# Swapping residues in a nanobody against a bacterial DUF2283 protein

Our target was a bacterial DUF2283 domain-containing protein.

Here is the target sequence: MATVTKPSTKTQQIIARVLDIGRQIAQLGNEDIWLSYDREADVLYVNFGNRQKATDTIALNEIGVLLRYQGKKLVGITVLEVSKRVKGEQG

And here is the starting nanobody, numbered sequentially along the chain: EVQLVESGGGLVQAGGSLGLSCSASGLTVSRTLNGWYRQAPGKQREFVARIWTDGSTHYADTVKGRFTISRDNAKNTVYLQMNSLKPEDTAVYYCSSLGPDPGVYWGQGTLVTVSS

The predicted pose of the binder on its target:
């Protein structure tokens, strides 16, 4: 029974996570999305469109998120302490 | 070009205090998200403290109540006051700065050694 499942490699686990991430990314909106994860800082950058430069940043301190705007257009979201986030925060 | 230069590291006995400074150039600390991270030998770099543009602060659980981040906008400098130091606080301490664009600026690091 449990003797069969050890064939899952680290790569297959990564693939499953990437597929789930891809489905969620497709729901974010109509623009191309660029993701960049900075391991040293534990920061995720989510960019909408062609990685446009922001002119303004709005801090959501309570949730550790920065909203990046070019004018009135949301061009990115910066997520702090990504690896320490607790699932089930969708209340 | 952006430069962050840490200073104030050294050897201190457990229970002691030490103040770190991060002098910034090429950016304005009042307009960026500034923080401190640390890296012990053989471990990943970890978050310690940050100060938001509005002056509010956030700390890792392991340092709450012992460490205080602050800044002096006129000197363009960020500080980390470390009190009640423990051997577990031994690490290279890095200051950091996040601007409106993606990317994190890092200093070169300053070593803090806490002896028992």
């Amino acid at each position: 029974m449990a003797t069969v499942t050890k064939p899952s490699t680290k790569t297959q686990q990564i693939i499953a996570r990437v597929l789930d991430i891809g489905r969620q990314i497709a729901q974010l909106g109509n623009e191309d999305i660029w993701l960049s994860y900075d391991r040293e800082a534990d920061v995720l950058y989510v960019n909408f469109g062609n990685r446009q430069k922001a002119t303004d940043t709005i801090a959501l301190n309570e949730i550790g998120v920065l909203l990046r705007y070019q004018g009135k257009k949301l061009v990115g979201i910066t997520v702090l302490e990504v690896s320490k986030r607790v699932k089930g925060e969708q209340g | 070009e952006v430069q962050l230069v840490e200073s104030g590291g050294g050897l201190v006995q457990a229970g002691g205090s030490l103040g770190l400074s991060c002098s910034a150039s090429g950016l304005t600390v009042s307009r960026t998200l500034n923080g401190w991270y640390r890296q012990a030998p053989g471990k990943q770099r970890e978050f310690v403290a940050r100060i938001w543009t509005d002056g509010s602060t956030h700390y890792a659980d392991t340092v709450k109540g012992r460490f205080t981040i602050s800044r002096d906008n006129a000197k363009n400098t960020v500080y980390l006051q470390m009190n009640s130091l423990k051997p577990e606080d031994t690490a290279v301490y890095y200051c950091s700065s996040l601007g409106p664009d993606p990317g994190v600026y890092w200093g070169q690091g300053t070593l803090v050694t806490v002896s028992s």

Every structure and binding outcome you will meet was predicted by computer, and none was measured in an assay.

## D to Y at position 54, L to F at 98, P to T at 100, V to F at 104

The starting nanobody was our first template, the design to beat. Its D54, in CDR2, grazed target N61. In CDR3, L98 brushed target Y45, L66 and L80, P100 brushed target T57 and R68, and V104 rested against target A41.

Here's what these swaps did: they lowered predicted affinity. The variant had no reliable placement, so we kept the template. Three new aromatic rings may have crowded the interface.

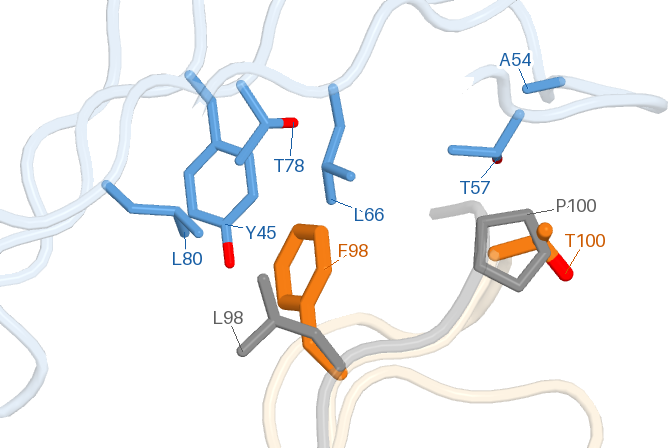
L to F at 98 and P to T at 100, overlaid on the template's pose near target Y45, T57 and L66, with old side chains gray, new ones orange and target residues blue. Dashes in these pictures mark polar contacts in a single prediction; the text goes by what most predictions agree on, which may be fewer bonds.

## L to H at position 33, H to R at 58

In CDR1, L33 leaned on target L80, while H58, in CDR2, hydrogen-bonded to target E81.

And the status of this pair? Predicted affinity fell below the template's. Arginine would seem a natural partner for glutamate, but no dependable pose emerged to explain the loss.

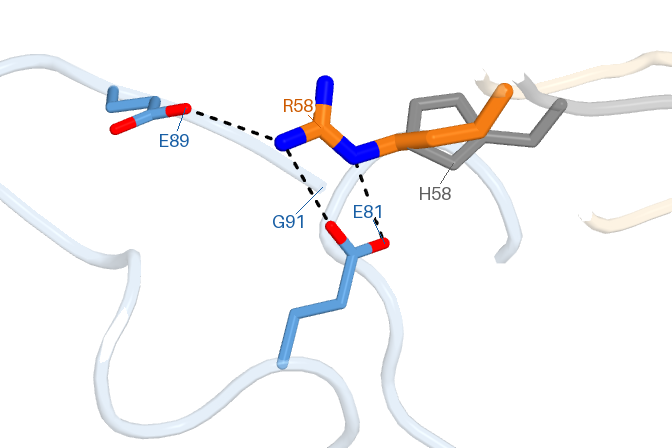
H to R at 58, with target E81, E89 and G91.

## G to A at position 103

This swap added just a methyl group in CDR3, where G103 hydrogen-bonded through its backbone to target Y45.

Per the model, it probably impaired recognition of the target, and the pose became uncertain. Alanine allows fewer backbone shapes than glycine, which may have mattered in this version of the loop.

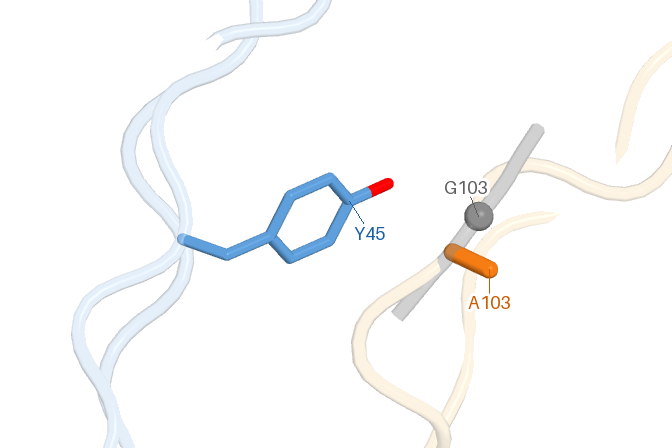
G to A at 103, beside target Y45.

## W to F at position 52

W52, in CDR2, covered a largely nonpolar patch made of target A59, N61, G64, L66 and L80.

The effect on predicted binding was about neutral, and the template stayed. F52 kept those partners except G64, and binder D101 gained contact with target K53. The smaller ring apparently covered what mattered.

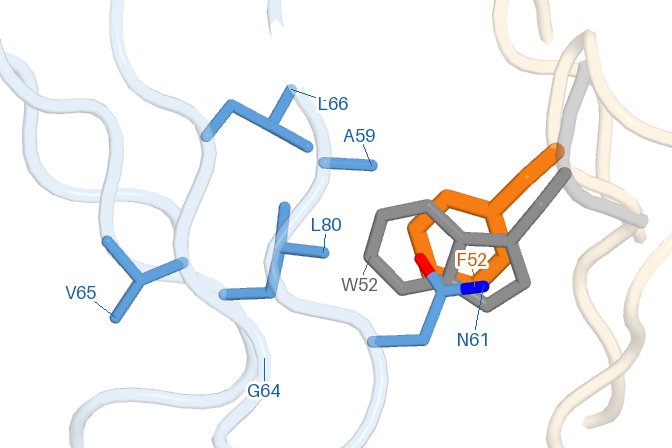
W to F at 52, among target A59, N61, G64, L66 and L80.

## W to S at position 52, P to D at 100, D to E at 101, P to H at 102

Here the ring covering that patch was swapped along with a stretch of CDR3. P100 lay loosely by target T57 and R68, D101 skimmed target K53 and A54, and P102 sat against target Y45.

Bearing these swaps, the binder was predicted to bind less strongly, with no clear docking position. Serine may have left the patch bare, and losing two prolines may have loosened the loop.

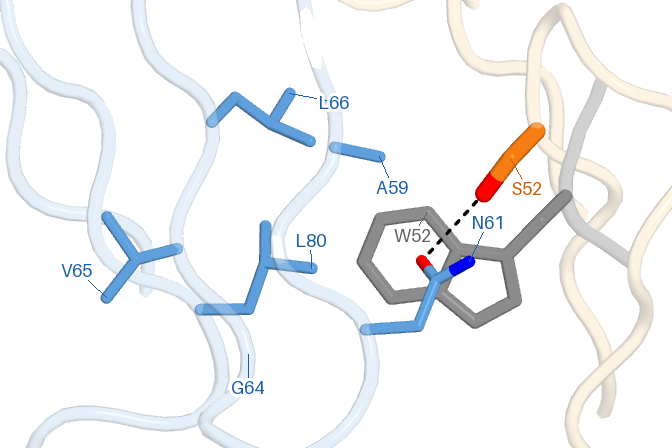
W to S at 52, facing target A59, N61, L66 and L80.

## R to Y at position 50, W to F at 52, H to R at 58, P to L at 100

We were still on the starting template. Its R50, in CDR2, met target L80 and formed a salt bridge with target E81, which H58 also hydrogen-bonded. W52 covered its patch, and P100 hardly reached the target.

Here's what this set did: it raised predicted affinity, and the variant became the template. Y50 kept L80, and F52 kept most of the patch. R58 took over the bridge to E81 and hydrogen-bonded to the backbone of target N61, while L100 lay along target A54, T55, D56 and T57.

Notice that the salt bridge survived by changing hands as CDR3 gained contact. Both plausibly helped, though no single swap can take the credit.

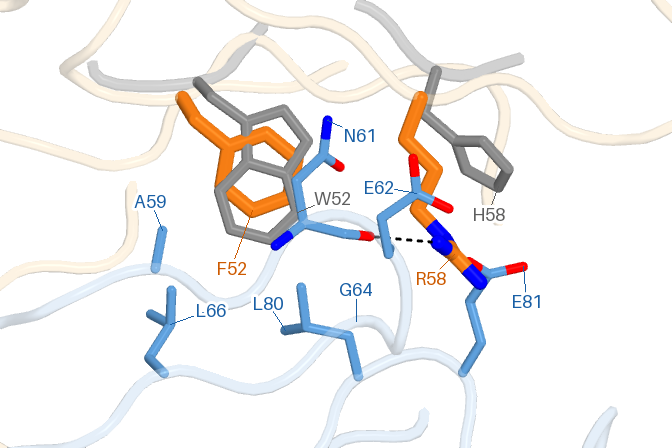
W to F at 52 and H to R at 58, near target A59, N61, L66, L80 and E81.

## Y to W at position 50, R to N at 58

In this new template, Y50 rested on target L80, and R58 linked target E81 and the N61 backbone.

As for their status, these swaps diminished predicted affinity, and neither was kept. W50 still met L80, but N58 only grazed E81. A short, neutral amide cannot form a salt bridge, so I suspect position 58, although the tryptophan may have contributed.

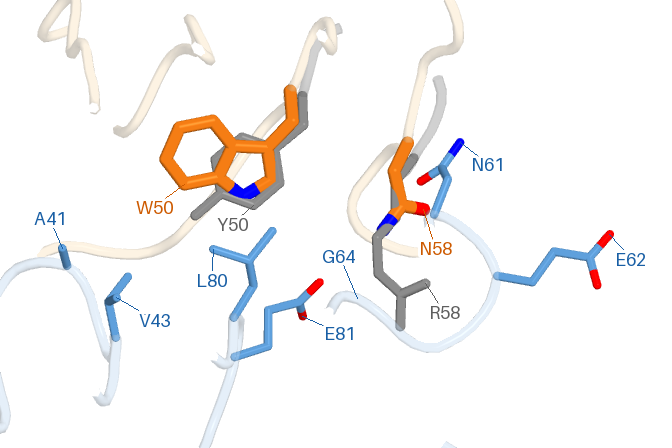
R to N at 58 and Y to W at 50, near target N61, L80 and E81.

## F to L at position 52, L to I at 98, L to V at 100, G to R at 103

F52 covered the patch around target L66, and L98 now touched target V43. L100 followed target A54 through T57, and the G103 backbone bonded to target Y45.

Per the model, these swaps probably impaired recognition severely, leaving no credible pose. Even exchanges among hydrophobic residues alter shape, and arginine is far bulkier than glycine, so several causes were possible.

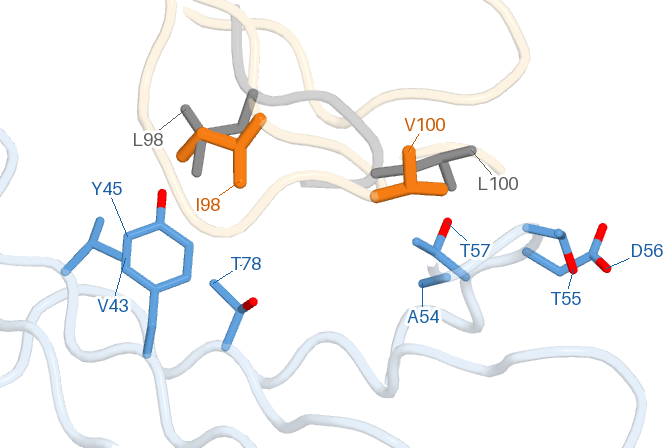
L to V at 100 and L to I at 98, near target V43, Y45 and A54 through T57.

## L to Q at position 98, P to F at 102

Both swaps fell in CDR3, where L98 contacted target V43 and P102 nestled against target Y45 and R68.

The effect on predicted binding was strongly detrimental, and the complex was poorly defined. Glutamine may have been ill suited beside valine, or the loop may have needed proline's rigidity.

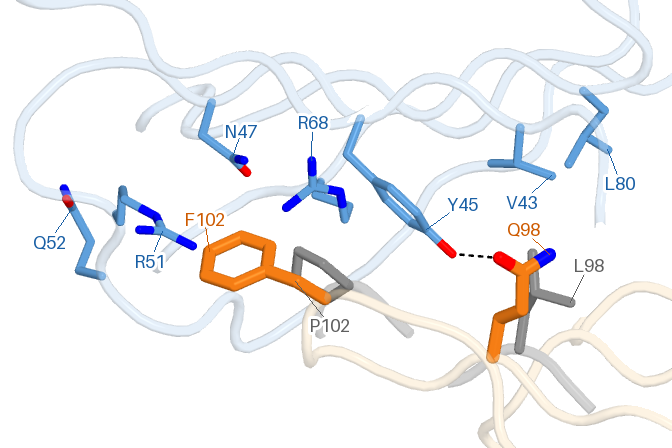
P to F at 102 and L to Q at 98, near target V43, Y45, N47 and R68.

## F to G at position 52, L to Y at 98, D to N at 101, P to A at 102

F52 lay over its patch, L98 met target V43, D101 skirted target K53 and A54, and P102 met target Y45 and R68.

Bearing these swaps, the binder was expected to bind far less strongly, and it had no trustworthy placement. Glycine left nothing to cover the patch, which was one plausible cause among several.

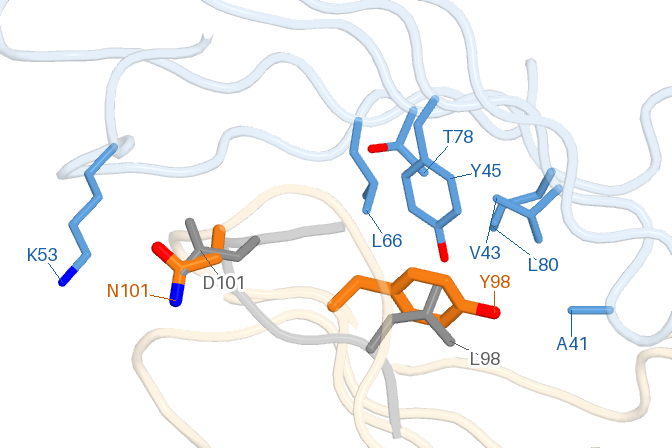
L to Y at 98 and D to N at 101, near target V43, Y45 and K53.

## R to K at position 58, D to K at 101

R58 held target E81 and the N61 backbone, while D101 made only glancing contact with target K53 and A54.

Here's what the two lysines did: they sharply lowered predicted affinity, and no convincing pose remained. Lysine keeps arginine's charge but lacks its broad hydrogen-bonding head. K101 may also have been repelled by target K53.

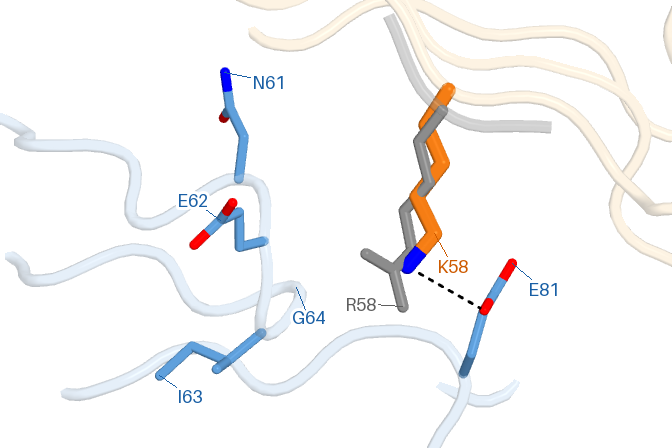
R to K at 58, near target N61, E62 and E81.

## L to I at position 98, V to F at 104

These CDR3 residues faced small hydrophobic partners, with L98 on target V43 and V104 on target A41.

Their status was a predicted affinity far below the template's, with the binding geometry unresolved. Each swap had already appeared in an unsuccessful variant, but neither was tried alone, so a poor fit at either position remained possible.

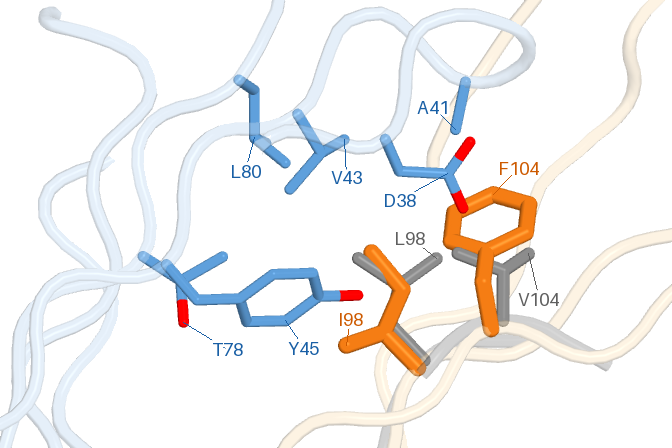
L to I at 98 and V to F at 104, near target A41, V43 and Y45.

## L to H at position 33, G to A at 103

The template still carried Y50, F52, R58 and L100. Its L33 touched target L80, and its G103 backbone bonded to target Y45.

Per the model, this pair probably enhanced recognition, and the variant became the template. H33 hydrogen-bonded to target T57 and fitted against target T57, I58, A59 and L66, while A103 kept the backbone bond. Binder T53 gained a hydrogen bond to the target T57 backbone, R58 added one to target N61, and L98 shifted from target V43 to Y45.

Histidine's polar ring seemed suited to this mixed surface, though its contribution was not isolated. Remember that both swaps had appeared in losing variants of the starting design. Their value evidently depended on the residues around them.

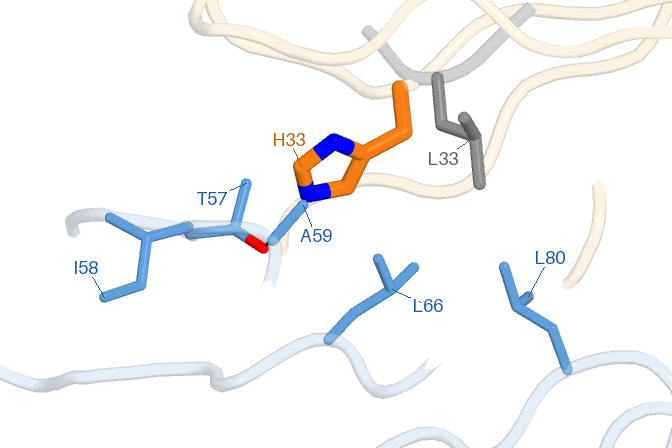
L to H at 33, with target T57, I58, A59, L66 and L80.

## L to W at position 98

In the updated template, L98 sat against target Y45 and L66.

The effect on predicted binding was favorable, and this variant became the template. W98 kept both partners and added a hydrogen bond to Y45. Binder T53 and A103 lost their hydrogen bonds to the target, while binder R58 was no longer close to the like-charged target R85.

Tryptophan probably helped by combining a broad nonpolar face with a hydrogen-bond donor. Phenylalanine and tyrosine had been tried here only alongside other swaps on older templates, so they offered no clean comparison.

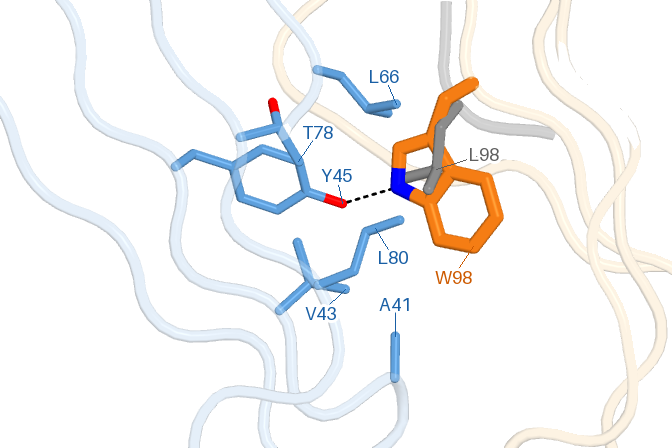
L to W at 98, near target V43, Y45, L66 and L80.

## H to L at position 33, F to N at 52, G to E at 99, A to Y at 103

H33 bonded to target T57 and shared target A59 and L66 with F52. In CDR3, G99 brushed target T57 and R68, and A103 now only grazed target Y45.

Bearing these swaps, the binder was predicted to bind much less strongly, with no reliable pose. Removing both rings may have uncovered the patch, and the loop may also have lacked room for larger residues.

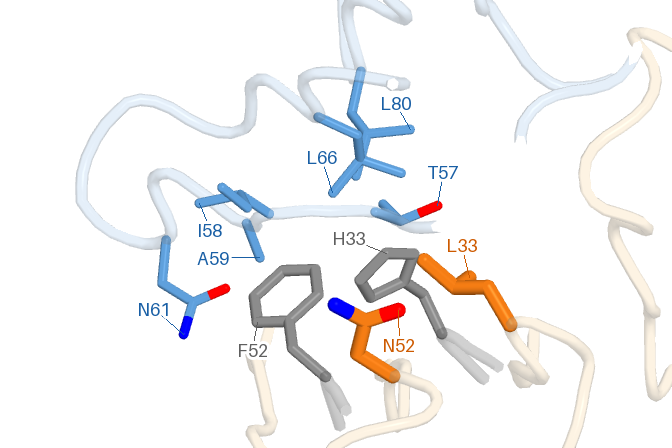
F to N at 52 and H to L at 33, near target T57, A59, N61 and L66.

## L to D at position 100

L100 stretched along target A54, T55, D56 and T57.

Here's what aspartate did: it greatly lowered predicted affinity and left the docking uncertain. Because this swap came alone, we can pin the loss on it. It probably sacrificed leucine's nonpolar contact while bringing a negative charge near target D56.

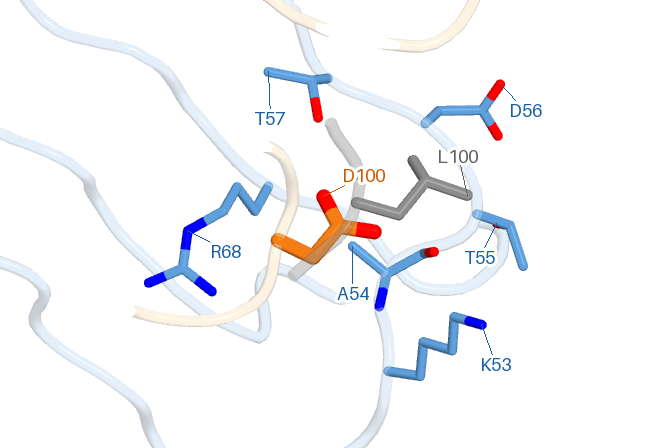
L to D at 100, beside target A54 through T57, K53 and R68.

## R to K at position 58, L to I at 100

Both swaps were chemically conservative. R58 engaged target N61 and E81, and L100 lined target A54 through T57.

As for status, predicted affinity dropped far below the template's, without a believable pose. Charge and hydrophobicity were preserved, so shape or hydrogen-bond geometry probably mattered at one position or both.

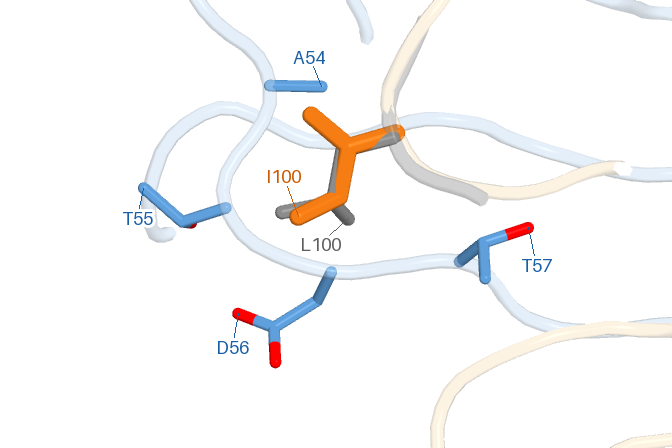
L to I at 100, beside target A54, T55, D56 and T57.

## R to L at position 31, Y to L at 50, T to L at 57, V to P at 104

R31, in CDR1, skimmed target T57, and Y50 met target L80. The backbones of the binder's own T57 and V104 hydrogen-bonded to target N61 and Y45, respectively.

Per the model, these swaps probably impaired recognition, so the template stayed. The three leucines preserved the old contacts. P104 touched Y45 without the hydrogen bond, and binder P102 lost target Y45 and N47. Framework Y37 also lost its bond to the target A41 backbone.

Binder L100 gained contact with target K53 and backbone bonds to target A54 and R68, apparently too little to compensate. Proline, which lacks a backbone NH, may have shifted the loop.

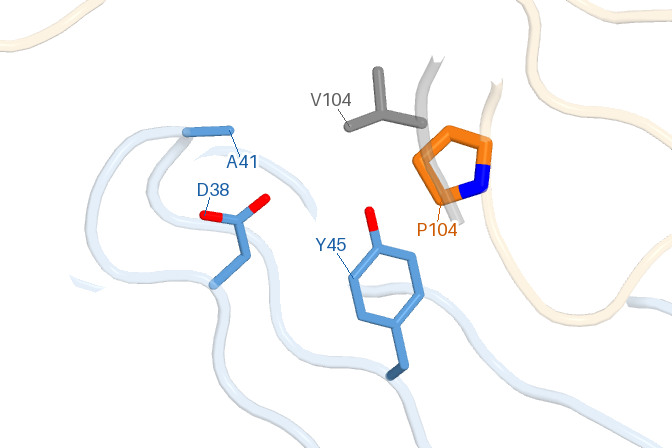
V to P at 104, near target D38, A41 and Y45.

## D to E at position 101

D101, in CDR3, only brushed target R68.

The effect on predicted binding was roughly neutral, and we kept the template. E101 likewise just grazed R68, suggesting that this peripheral position had room for a longer acid but gained nothing from it.

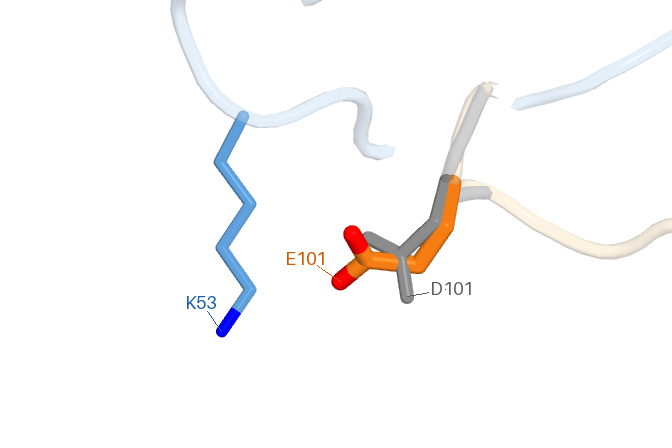
D to E at 101, with target K53.

## What this target asked of a binder

The best design carried H33, Y50, F52, R58, W98, L100 and A103. Its predicted binding was far better than the start's, although confidence in its interface was only moderate.

Here is its sequence: EVQLVESGGGLVQAGGSLGLSCSASGLTVSRTHNGWYRQAPGKQREFVAYIFTDGSTRYADTVKGRFTISRDNAKNTVYLQMNSLKPEDTAVYYCSSWGLDPAVYWGQGTLVTVSS

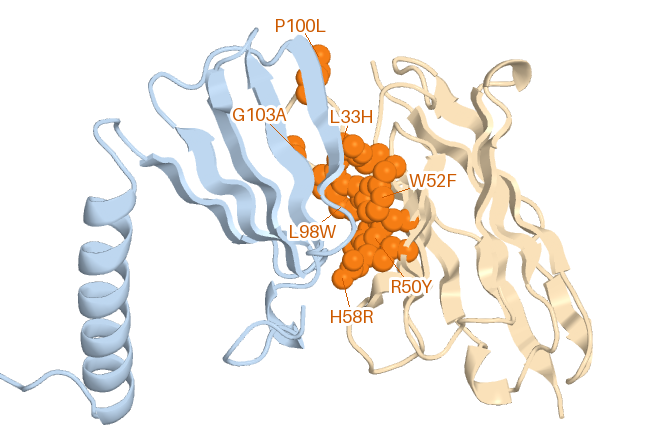
The final complex, with the target pale blue, the binder pale orange and the side chains that differ from the start as orange spheres.

So what did the predictions favor? They favored rings over the target's A59, L66 and L80 patch: histidine at binder position 33, also bonding to target T57, tyrosine at 50, and phenylalanine at 52, where tryptophan had done about as well. Beside these, arginine at 58 joined target N61 and E81, while binder S56 and T57 also bonded to N61.

In CDR3, they favored tryptophan at 98 against target Y45 and L66, and leucine at 100 along target A54 through T57. Binder P102 and V104 completed the contact with Y45. The untouched framework contributed too, with Y37 and W106 at target A41, R45 bridging to target E40, and F47 against target E81.

The clearest thing to avoid was aspartate at 100. Variants that removed the ring at 52, replaced R58 or P102, or put bulk at 103 or 104 also fared poorly in the predictions, though always with other swaps present. Above all, the predictions favored combinations, so a swap that loses on one template may deserve another try on the next.